How does an antibody grip a site where two kinds of chemistry sit side by side? On this putative transcriptional regulator from Cyanophyceae, a short loop and nearby helices offer backbone groups that need hydrogen-bond partners, alongside greasy side chains bordered by charged and amide residues.

Target: MPVTEPLSTAILVKEIRKRLGLTQVQFAQVLGVSFQSVNRWERSKTKPLPIVLKLLEVMVREMGENGSDLLAKYFVNQY

Starting antibody Fv: VH: QVQLVQSGAEVKKPGASVKVSCKAFGYNFANSNIHWVRQAPGQGLEWVGWIHGNVDLLNYAQKFQGRVTMTRDTSISTAYMELSRLRSDDTAVYYCARPNVDDKSFEIWGQGTMVTVSS VL: DIQMTQSPSSVSASVGDRVTIACRASESIINALNWYQQRPGKAPQLLIYAASNLKSGVPSRFSGSGSGTDFTLTINSLQPEDFATYYCQQSYSFTLTFGGGTKLEIK

In silico complex, binder last:
């Protein structure tokens, strides 16, 4: 599913954060956003801005093979 | 079984370096962090730093900046901590530990590696 | 770094006593506070995470409370196996810190 769906986005954000081993506060610091933003994304209340979604894609690509499932599921046909 | 197995005890002279290994079993090392915590004889726990098992994420306690280097080899699920320019007050048991991702509590600890620094 | 101050540094108590150990953070850590028990020669063992949550398998006589900067570990009806050293640890920042420890001794 493309990352345009709020539920799909929440699952993606949480899965990336968990694979990096970060709390929501720490993840927010890495992303340069507020803790409240991360919390709302994971609760499907809001979606990340397009620039943040691109940053998330970069983070998944940097995982190499360990992120290939996320890349295929959430970022396929994007470029 | 989830476990962390560390390398054996080391005896070093002041000015030398030591490299301690921590091999992970029973979980996906690439999706988790390894933290290092030391304890000098009769003293409290002191956090040294952490490294991610796959991506280039790490952080060191300020006290150890410039003397500690943490590395990992994801292909063998092993983390390393190297401490340079050793002093006698670096004598301690060095533990590796895996945090729970949500609260950074340490449920899984290695058995500890005694590093003794003596003239 | 966030400083964690534990008090008392040691306490003597008898089996059956109620013991309270305090931990104070130099700035608010919300509820990002964990408690450990360590017996001599052993690695620390997690007791309580996120200020008040008991780890599975830990006896219910242990409880944690507090938020912000002031936290407490309470042991009700102390048992012989509870004589150990106790540490708090904050997990709010990237730089984790431990309290100085509280040694609980039998009297």
């Amino acid at each position: 599913m493309p990352v345009t769906e709020p539920l799909s986005t929440a699952i993606l954000v949480k899965e990336i954060r968990k694979r990096l081993g970060l709390t929501q506060v720490q993840f927010a610091q890495v992303l340069g956003v507020s803790f409240q933003s991360v919390n709302r994304w994971e609760r499907s209340k809001t979606k990340p801005l397009p620039i943040v979604l691109k940053l998330l894609e970069v983070m998944v690509r940097e995982m190499g093979e360990n992120g290939s499932d996320l890349l295929a599921k959430y970022f396929v046909n994007q470029y | 079984q989830v476990q962390l197995v560390q390398s054996g005890a080391e005896v070093k002279k002041p000015g030398a370096s030591v490299k301690v290994s921590c091999k992970a079993f029973g979980y996906n090392f690439a999706n988790s962090n390894i933290h290092w915590v030391r304890q000098a004889p009769g003293q409290g726990l002191e956090w040294v730093g952490w490294i991610h098992g796959n991506v280039d994420l790490l952080n060191y306690a300020q006290k150890f900046q410039g003397r500690v280097t943490m590395t990992r080899d994801t292909s063998i699920s092993t983390a390393y901590m190297e401490l340079s320019r050793l002093r006698s007050d670096d004598t301690a048991v060095y533990y590796c530990a895996r945090p729970n991702v949500d609260d950074k509590s340490f449920e899984i600890w290695g058995q500890g590696t005694m590093v003794t620094v003596s003239s | 770094d966030i400083q964690m101050t534990q008090s008392p540094s040691s306490v003597s108590a008898s089996v059956g006593d109620r013991v309270t150990i305090a931990c104070r953070a130099s700035e608010s850590i919300i509820n990002a506070l964990n408690w450990y028990q360590q017996r001599p020669g052993k690695a620390p063992q997690l007791l309580i995470y996120a200020a008040s949550n008991l780890k599975s398998g830990v006896p219910s006589r242990f409880s944690g409370s507090g938020s912000g900067t002031d936290f407490t570990l309470t042991i009700n009806s102390l048992q012989p196996e509870d004589f150990a050293t106790y540490y708090c640890q904050q997990s709010y920042s990237f730089t984790l810190t431990f309290g100085g420890g509280t040694k609980l001794e039998i009297k």

All structures and effects here are computed predictions, not measurements, and real binding may differ. Binder residues carry VH or VL and are numbered sequentially along each chain; residues without a chain label are the target's. Each variant is built on and compared with the reference, the best design so far.

## VH D102→S / VL A32→E

VH D102 forms a salt bridge with target R17, while VL A32 has no steady contact. True or false: VH D102→S / VL A32→E would boost predicted affinity.

False; it goes down, and the binder cannot be placed with confidence. Removing the salt bridge may hurt, but so may the added charge.

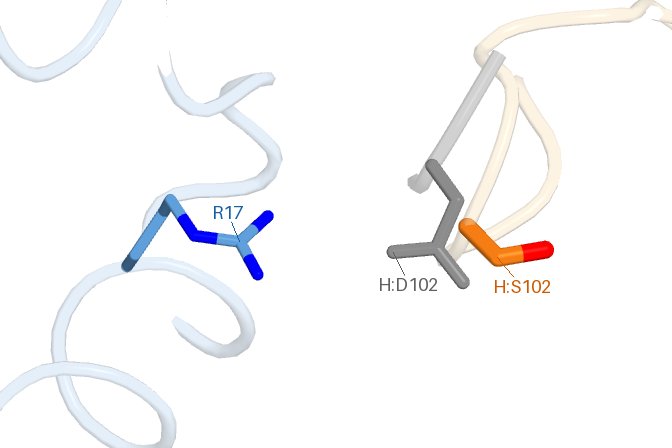
VH D102→S near target R17, overlaid on the reference pose, with the old side chain gray, the new one orange and the target blue. Throughout, dashed lines are the polar contacts of just the one model drawn; the discussion ignores those that don't recur across predictions.

## VH H52→Y / VL S91→G

VH H52 hydrogen-bonds to the backbone of target R19 and rests against L20; VL S91 grazes Q26. Is the VH H52→Y / VL S91→G variant predicted to bind more tightly than the reference?

No, less tightly, and no reliable pose emerges. Tyrosine may be too long to keep histidine's bond, though the glycine could also be responsible.

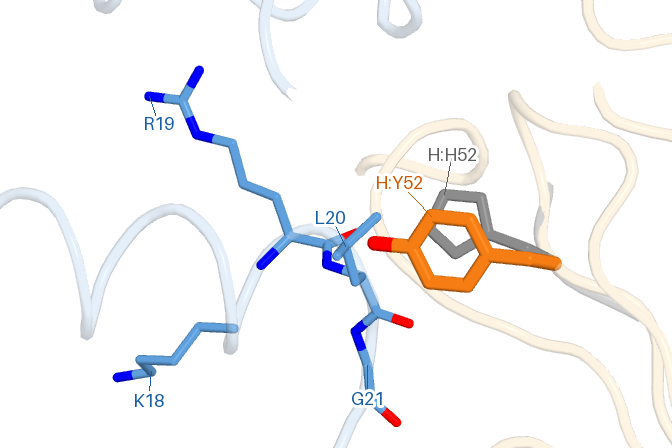
VH H52→Y on the reference pose, beside target K18, R19, L20 and G21.

## VH A30→S / VH N33→L

In CDR-H1, VH A30 touches target N66, and VH N33 hydrogen-bonds to the backbone of L20 and G21. Would VH A30→S / VH N33→L make modelled binding worse or better?

Worse, with the binder's position uncertain. Leucine's side chain cannot form hydrogen bonds, a plausible cause that this pair of edits does not isolate.

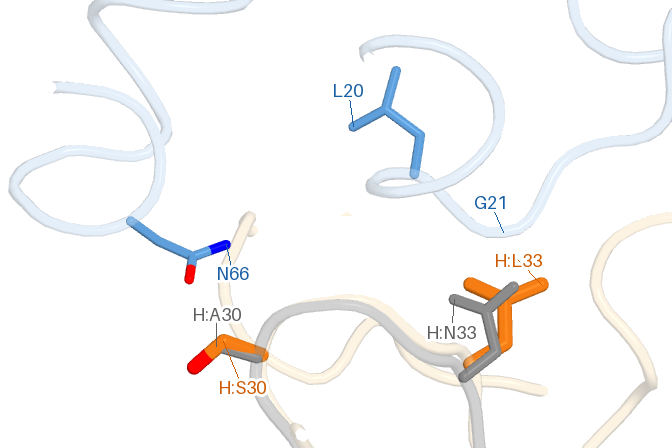
VH A30→S / VH N33→L on the reference pose, with target L20, G21 and N66.

## VH S32→N

VH S32, also in CDR-H1, only brushes target R19. True or false: VH S32→N would raise computed affinity.

False; it stays about level, and the edit is not kept. Asparagine makes the same faint contact, while VH N28 loses its hydrogen bond to target N66, suggesting that this bond matters little.

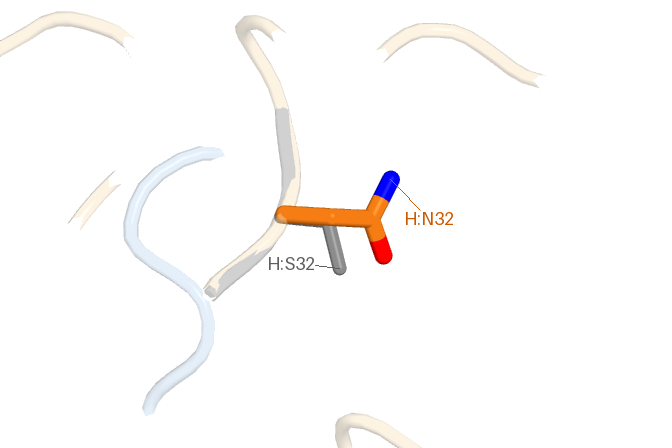
VH S32→N, with no target residue near enough to draw.

## VH N33→W

Return to VH N33 and its bonds to the target backbone at L20 and G21. Should we expect the VH N33→W variant to bind more tightly than the reference?

No, the prediction is weaker binding, without a dependable pose. This edit stands alone, so the position itself matters. A bulky indole probably cannot stand in for a small amide so close to the backbone.

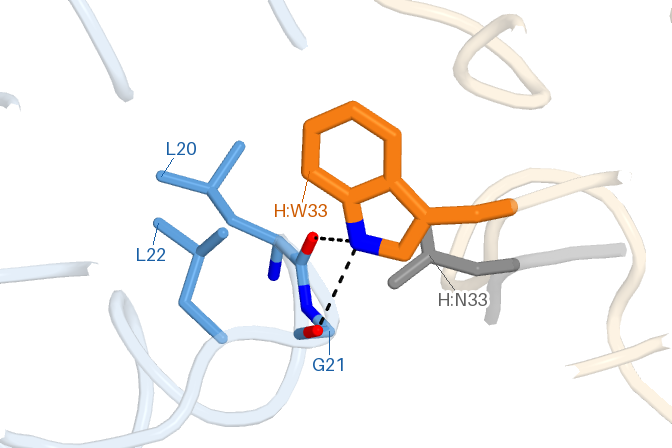
VH N33→W beside target L20, G21 and L22.

## VH N54→V / VH V101→E

VH N54 in CDR-H2 hydrogen-bonds to the backbone of target M63; VH V101 in CDR-H3 lies against K18 and G21. Hypothetically, would VH N54→V / VH V101→E make binding worse or better?

Worse, by prediction, and the new contacts are uncertain. Valine gives up a hydrogen-bonding amide, and glutamate may be costly to bury even near a lysine. Either could explain the loss.

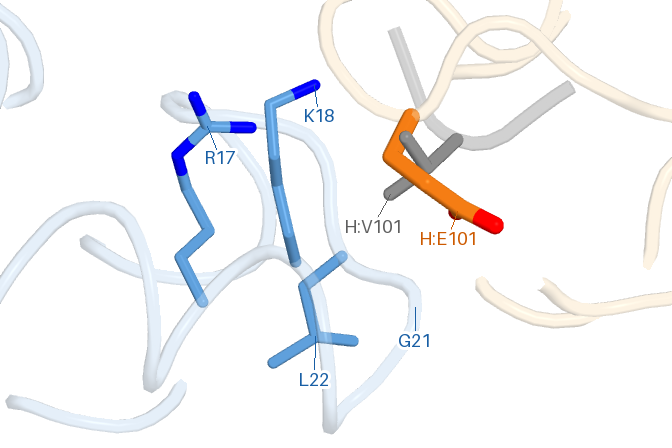
VH V101→E with target R17, K18, G21 and L22.

## VL F94→H

In CDR-L3, VL F94 leans on Q26 and Q29 of a target helix. True or false: VL F94→H would boost predicted affinity.

False; affinity falls, and no convincing complex results. Despite its glutamines, this patch may prefer a nonpolar partner to a polar ring.

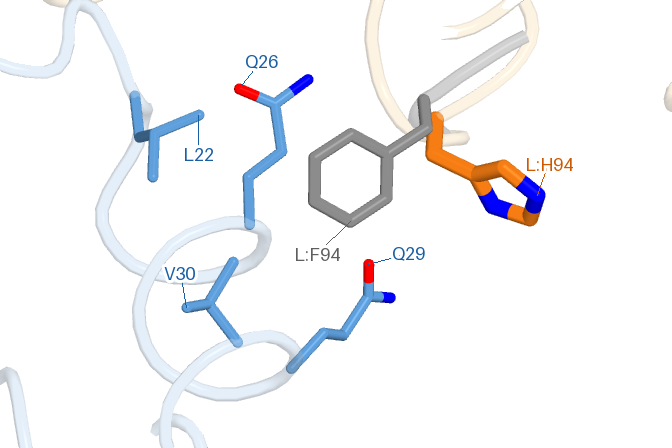
VL F94→H on the reference pose, with target L22, Q26, Q29 and V30.

## VL F94→L

Now exchange that same phenyl ring, against target Q26 and Q29, for an aliphatic group. Does the VL F94→L variant bind more tightly than the reference in the prediction?

Yes, far more tightly, and it becomes the reference. VL L94 keeps both glutamine contacts, reaches V30 and hydrogen-bonds through its backbone to Q29. Elsewhere, VH L57 gains contact with V30, and the backbone of VH D56 bonds to E62, although their negative charges now sit close.

VH V101 leaves K18 and G21, and VH D102 loses its salt bridge to R17. The smaller leucine seems to let the binder settle differently against the helices, more than repaying those losses.

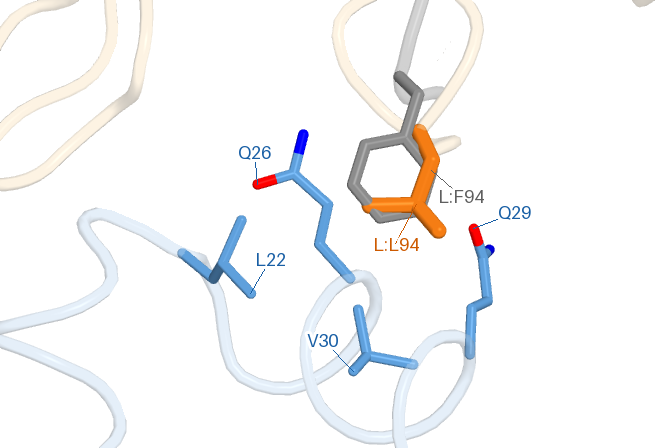
VL F94→L among target L22, Q26, Q29 and V30.

## VH W50→P

VH W50 in CDR-H2 presses against L22 in the target's loop. Would VH W50→P make computed binding worse or better?

Far worse, with no trustworthy placement of the binder. Proline likely removes a broad nonpolar cover for the leucine and may also distort the antibody's backbone.

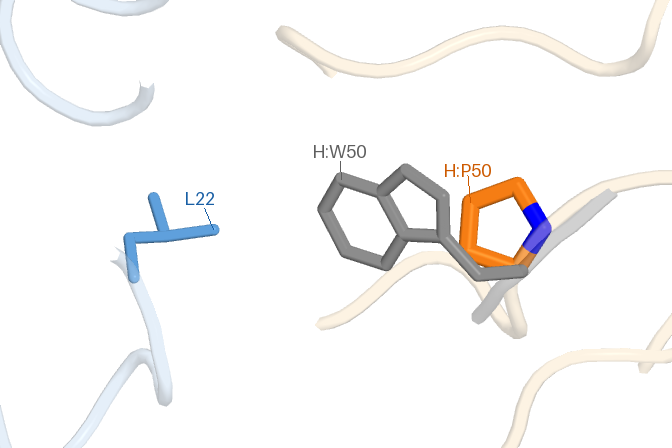
VH W50→P on the reference pose, next to target L22.

## VH K104→D

VH K104 in CDR-H3 hydrogen-bonds to the backbone of target G21 and runs along L22 and T23. True or false: VH K104→D would increase modelled affinity.

False; it drops steeply, leaving the pose unresolved. Aspartate is short, negative and unable to donate a hydrogen bond, so it probably suits a backbone carbonyl poorly.

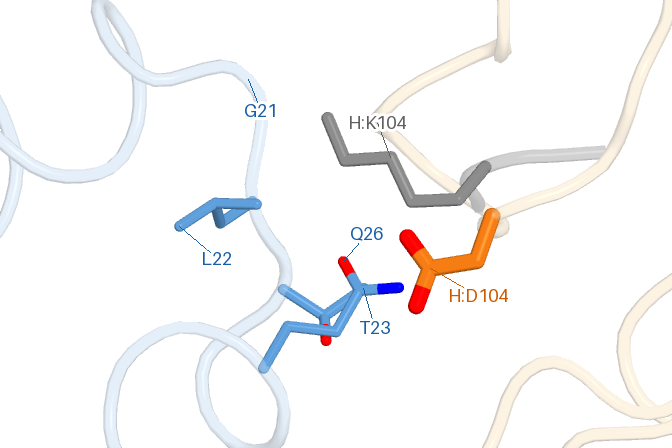
VH K104→D on the reference pose, with target G21, L22, T23 and Q26.

## VH N33→Y

In the current reference, VH N33 still bonds to the backbone of target L20 and G21. Is the VH N33→Y variant expected to bind more tightly?

No, far less tightly, and its contacts cannot be assigned reliably. Tyrosine can form hydrogen bonds, but its hydroxyl sits at the end of a long ring. Together with leucine and tryptophan, it suggests that this position needs both small size and polarity.

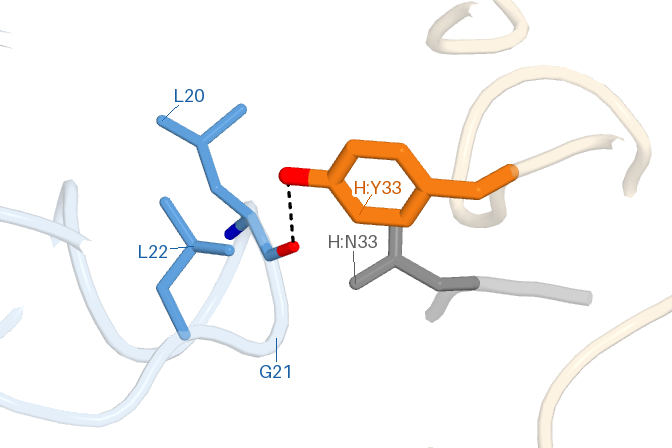
VH N33→Y beside target L20, G21 and L22.

## VH D56→G

VH D56 in CDR-H2 bonds through its backbone to target E62, with the two acidic side chains close together. Hypothetically, would VH D56→G make binding worse or better?

Neither; predicted binding is about the same, and the reference stands. Glycine keeps the backbone bond and removes the like-charge pairing. Perhaps the repulsion is mild, or added flexibility offsets the relief.

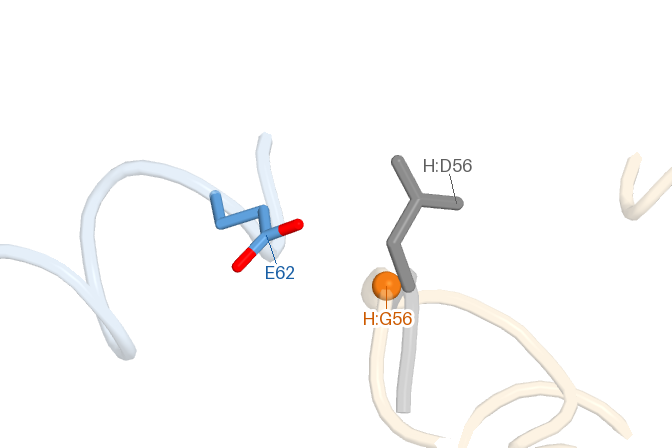
VH D56→G next to target E62.

## VH N31→H / VH V55→N

VH N31 touches target R19 and hydrogen-bonds to N66, while VH V55 nestles against E62 and M63. True or false: VH N31→H / VH V55→N would boost computed affinity.

False; it falls a long way, and no credible pose remains. Histidine may fit poorly, or asparagine may spoil a greasy contact with methionine; we cannot separate the two.

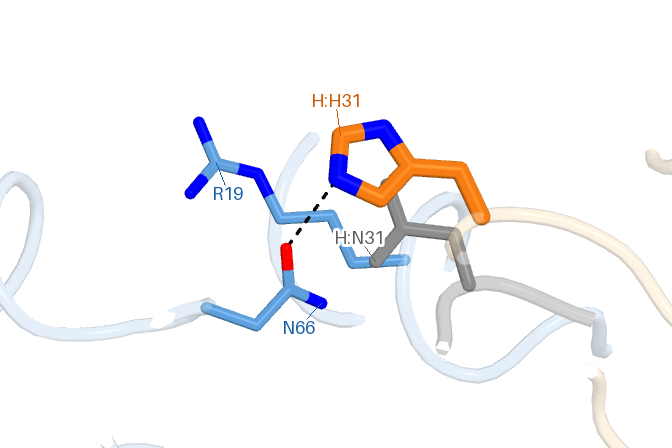
VH N31→H with target R19 and N66.

## VH K104→Q / VL L94→I

VH K104 bonds to the target's G21 backbone and touches L22 and T23; VL L94 meets Q26, Q29 and V30. Is the VH K104→Q / VL L94→I variant predicted to bind more tightly than the reference?

Yes, more tightly, and both edits enter the reference. VH Q104 keeps the G21 bond and T23 contact, trading L22 for Q26. VL I94 loses V30 but retains both glutamines and the backbone bond to Q29, while VL S93 gains a hydrogen bond to Q29. Glutamine, unlike aspartate, can donate as lysine does, which probably explains its fit, but neither edit can be credited alone.

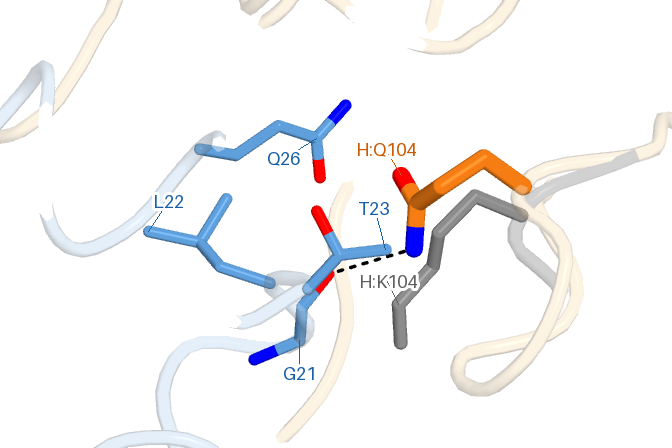
VH K104→Q with target G21, L22, T23 and Q26.

## VL I94→M

VL I94 sits against target Q26 and Q29, its backbone bonded to Q29. Would VL I94→M make predicted binding worse or better?

Far worse, so isoleucine stays. Methionine keeps those contacts and adds V30, yet hydrogen bonds disappear between the VL S91 backbone and Q26, and between VL S93 and Q29. The longer side chain may nudge CDR-L3 out of alignment, costing more than the extra packing returns.

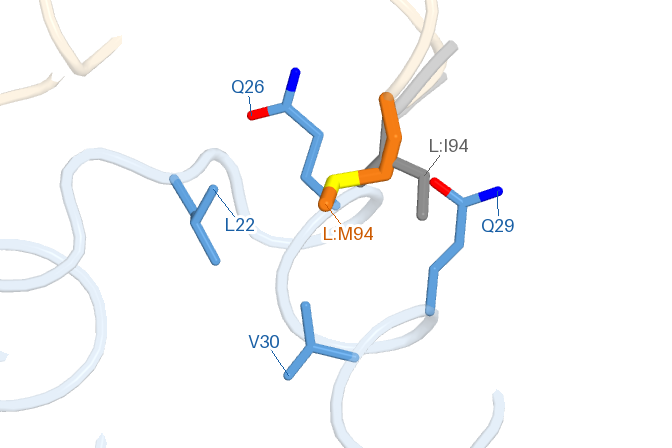
VL I94→M among target L22, Q26, Q29 and V30.

## What does this target want?

The best design overall carries VH K104→Q / VL F94→I and is predicted to bind far better than the start, with a confidently modelled interface.

Final design: VH: QVQLVQSGAEVKKPGASVKVSCKAFGYNFANSNIHWVRQAPGQGLEWVGWIHGNVDLLNYAQKFQGRVTMTRDTSISTAYMELSRLRSDDTAVYYCARPNVDDQSFEIWGQGTMVTVSS VL: DIQMTQSPSSVSASVGDRVTIACRASESIINALNWYQQRPGKAPQLLIYAASNLKSGVPSRFSGSGSGTDFTLTINSLQPEDFATYYCQQSYSITLTFGGGTKLEIK

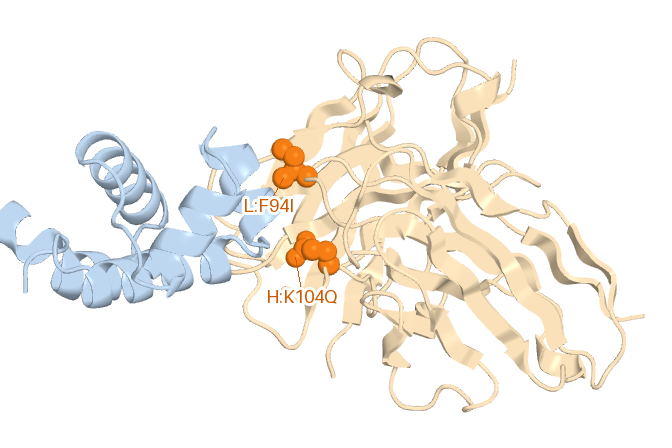
The final complex, with the target pale blue, the binder pale orange and side chains that differ from the start as orange spheres.

The predictions favor polar side chains that reach the target's backbone: a compact amide at VH 33 for L20 and G21, and a long donor at VH 104 for G21. VH H52 and VH N54 do similar work at R19 and M63, though their importance rests on paired edits.

They also favor well-fitted nonpolar packing, with VH W50 on L22 and a branched aliphatic residue, leucine or isoleucine, at VL 94, leaving CDR-L3 able to hydrogen-bond to Q26 and Q29. VH V55 against M63 and VH L57 against L20 and V30 extend that surface. The salt bridge to R17 appears dispensable, and removing the acid near E62 brings no clear gain.

They argue against bulky or greasy replacements at VH 33, proline at VH 50, aspartate at VH 104, and phenylalanine, histidine or methionine at VL 94.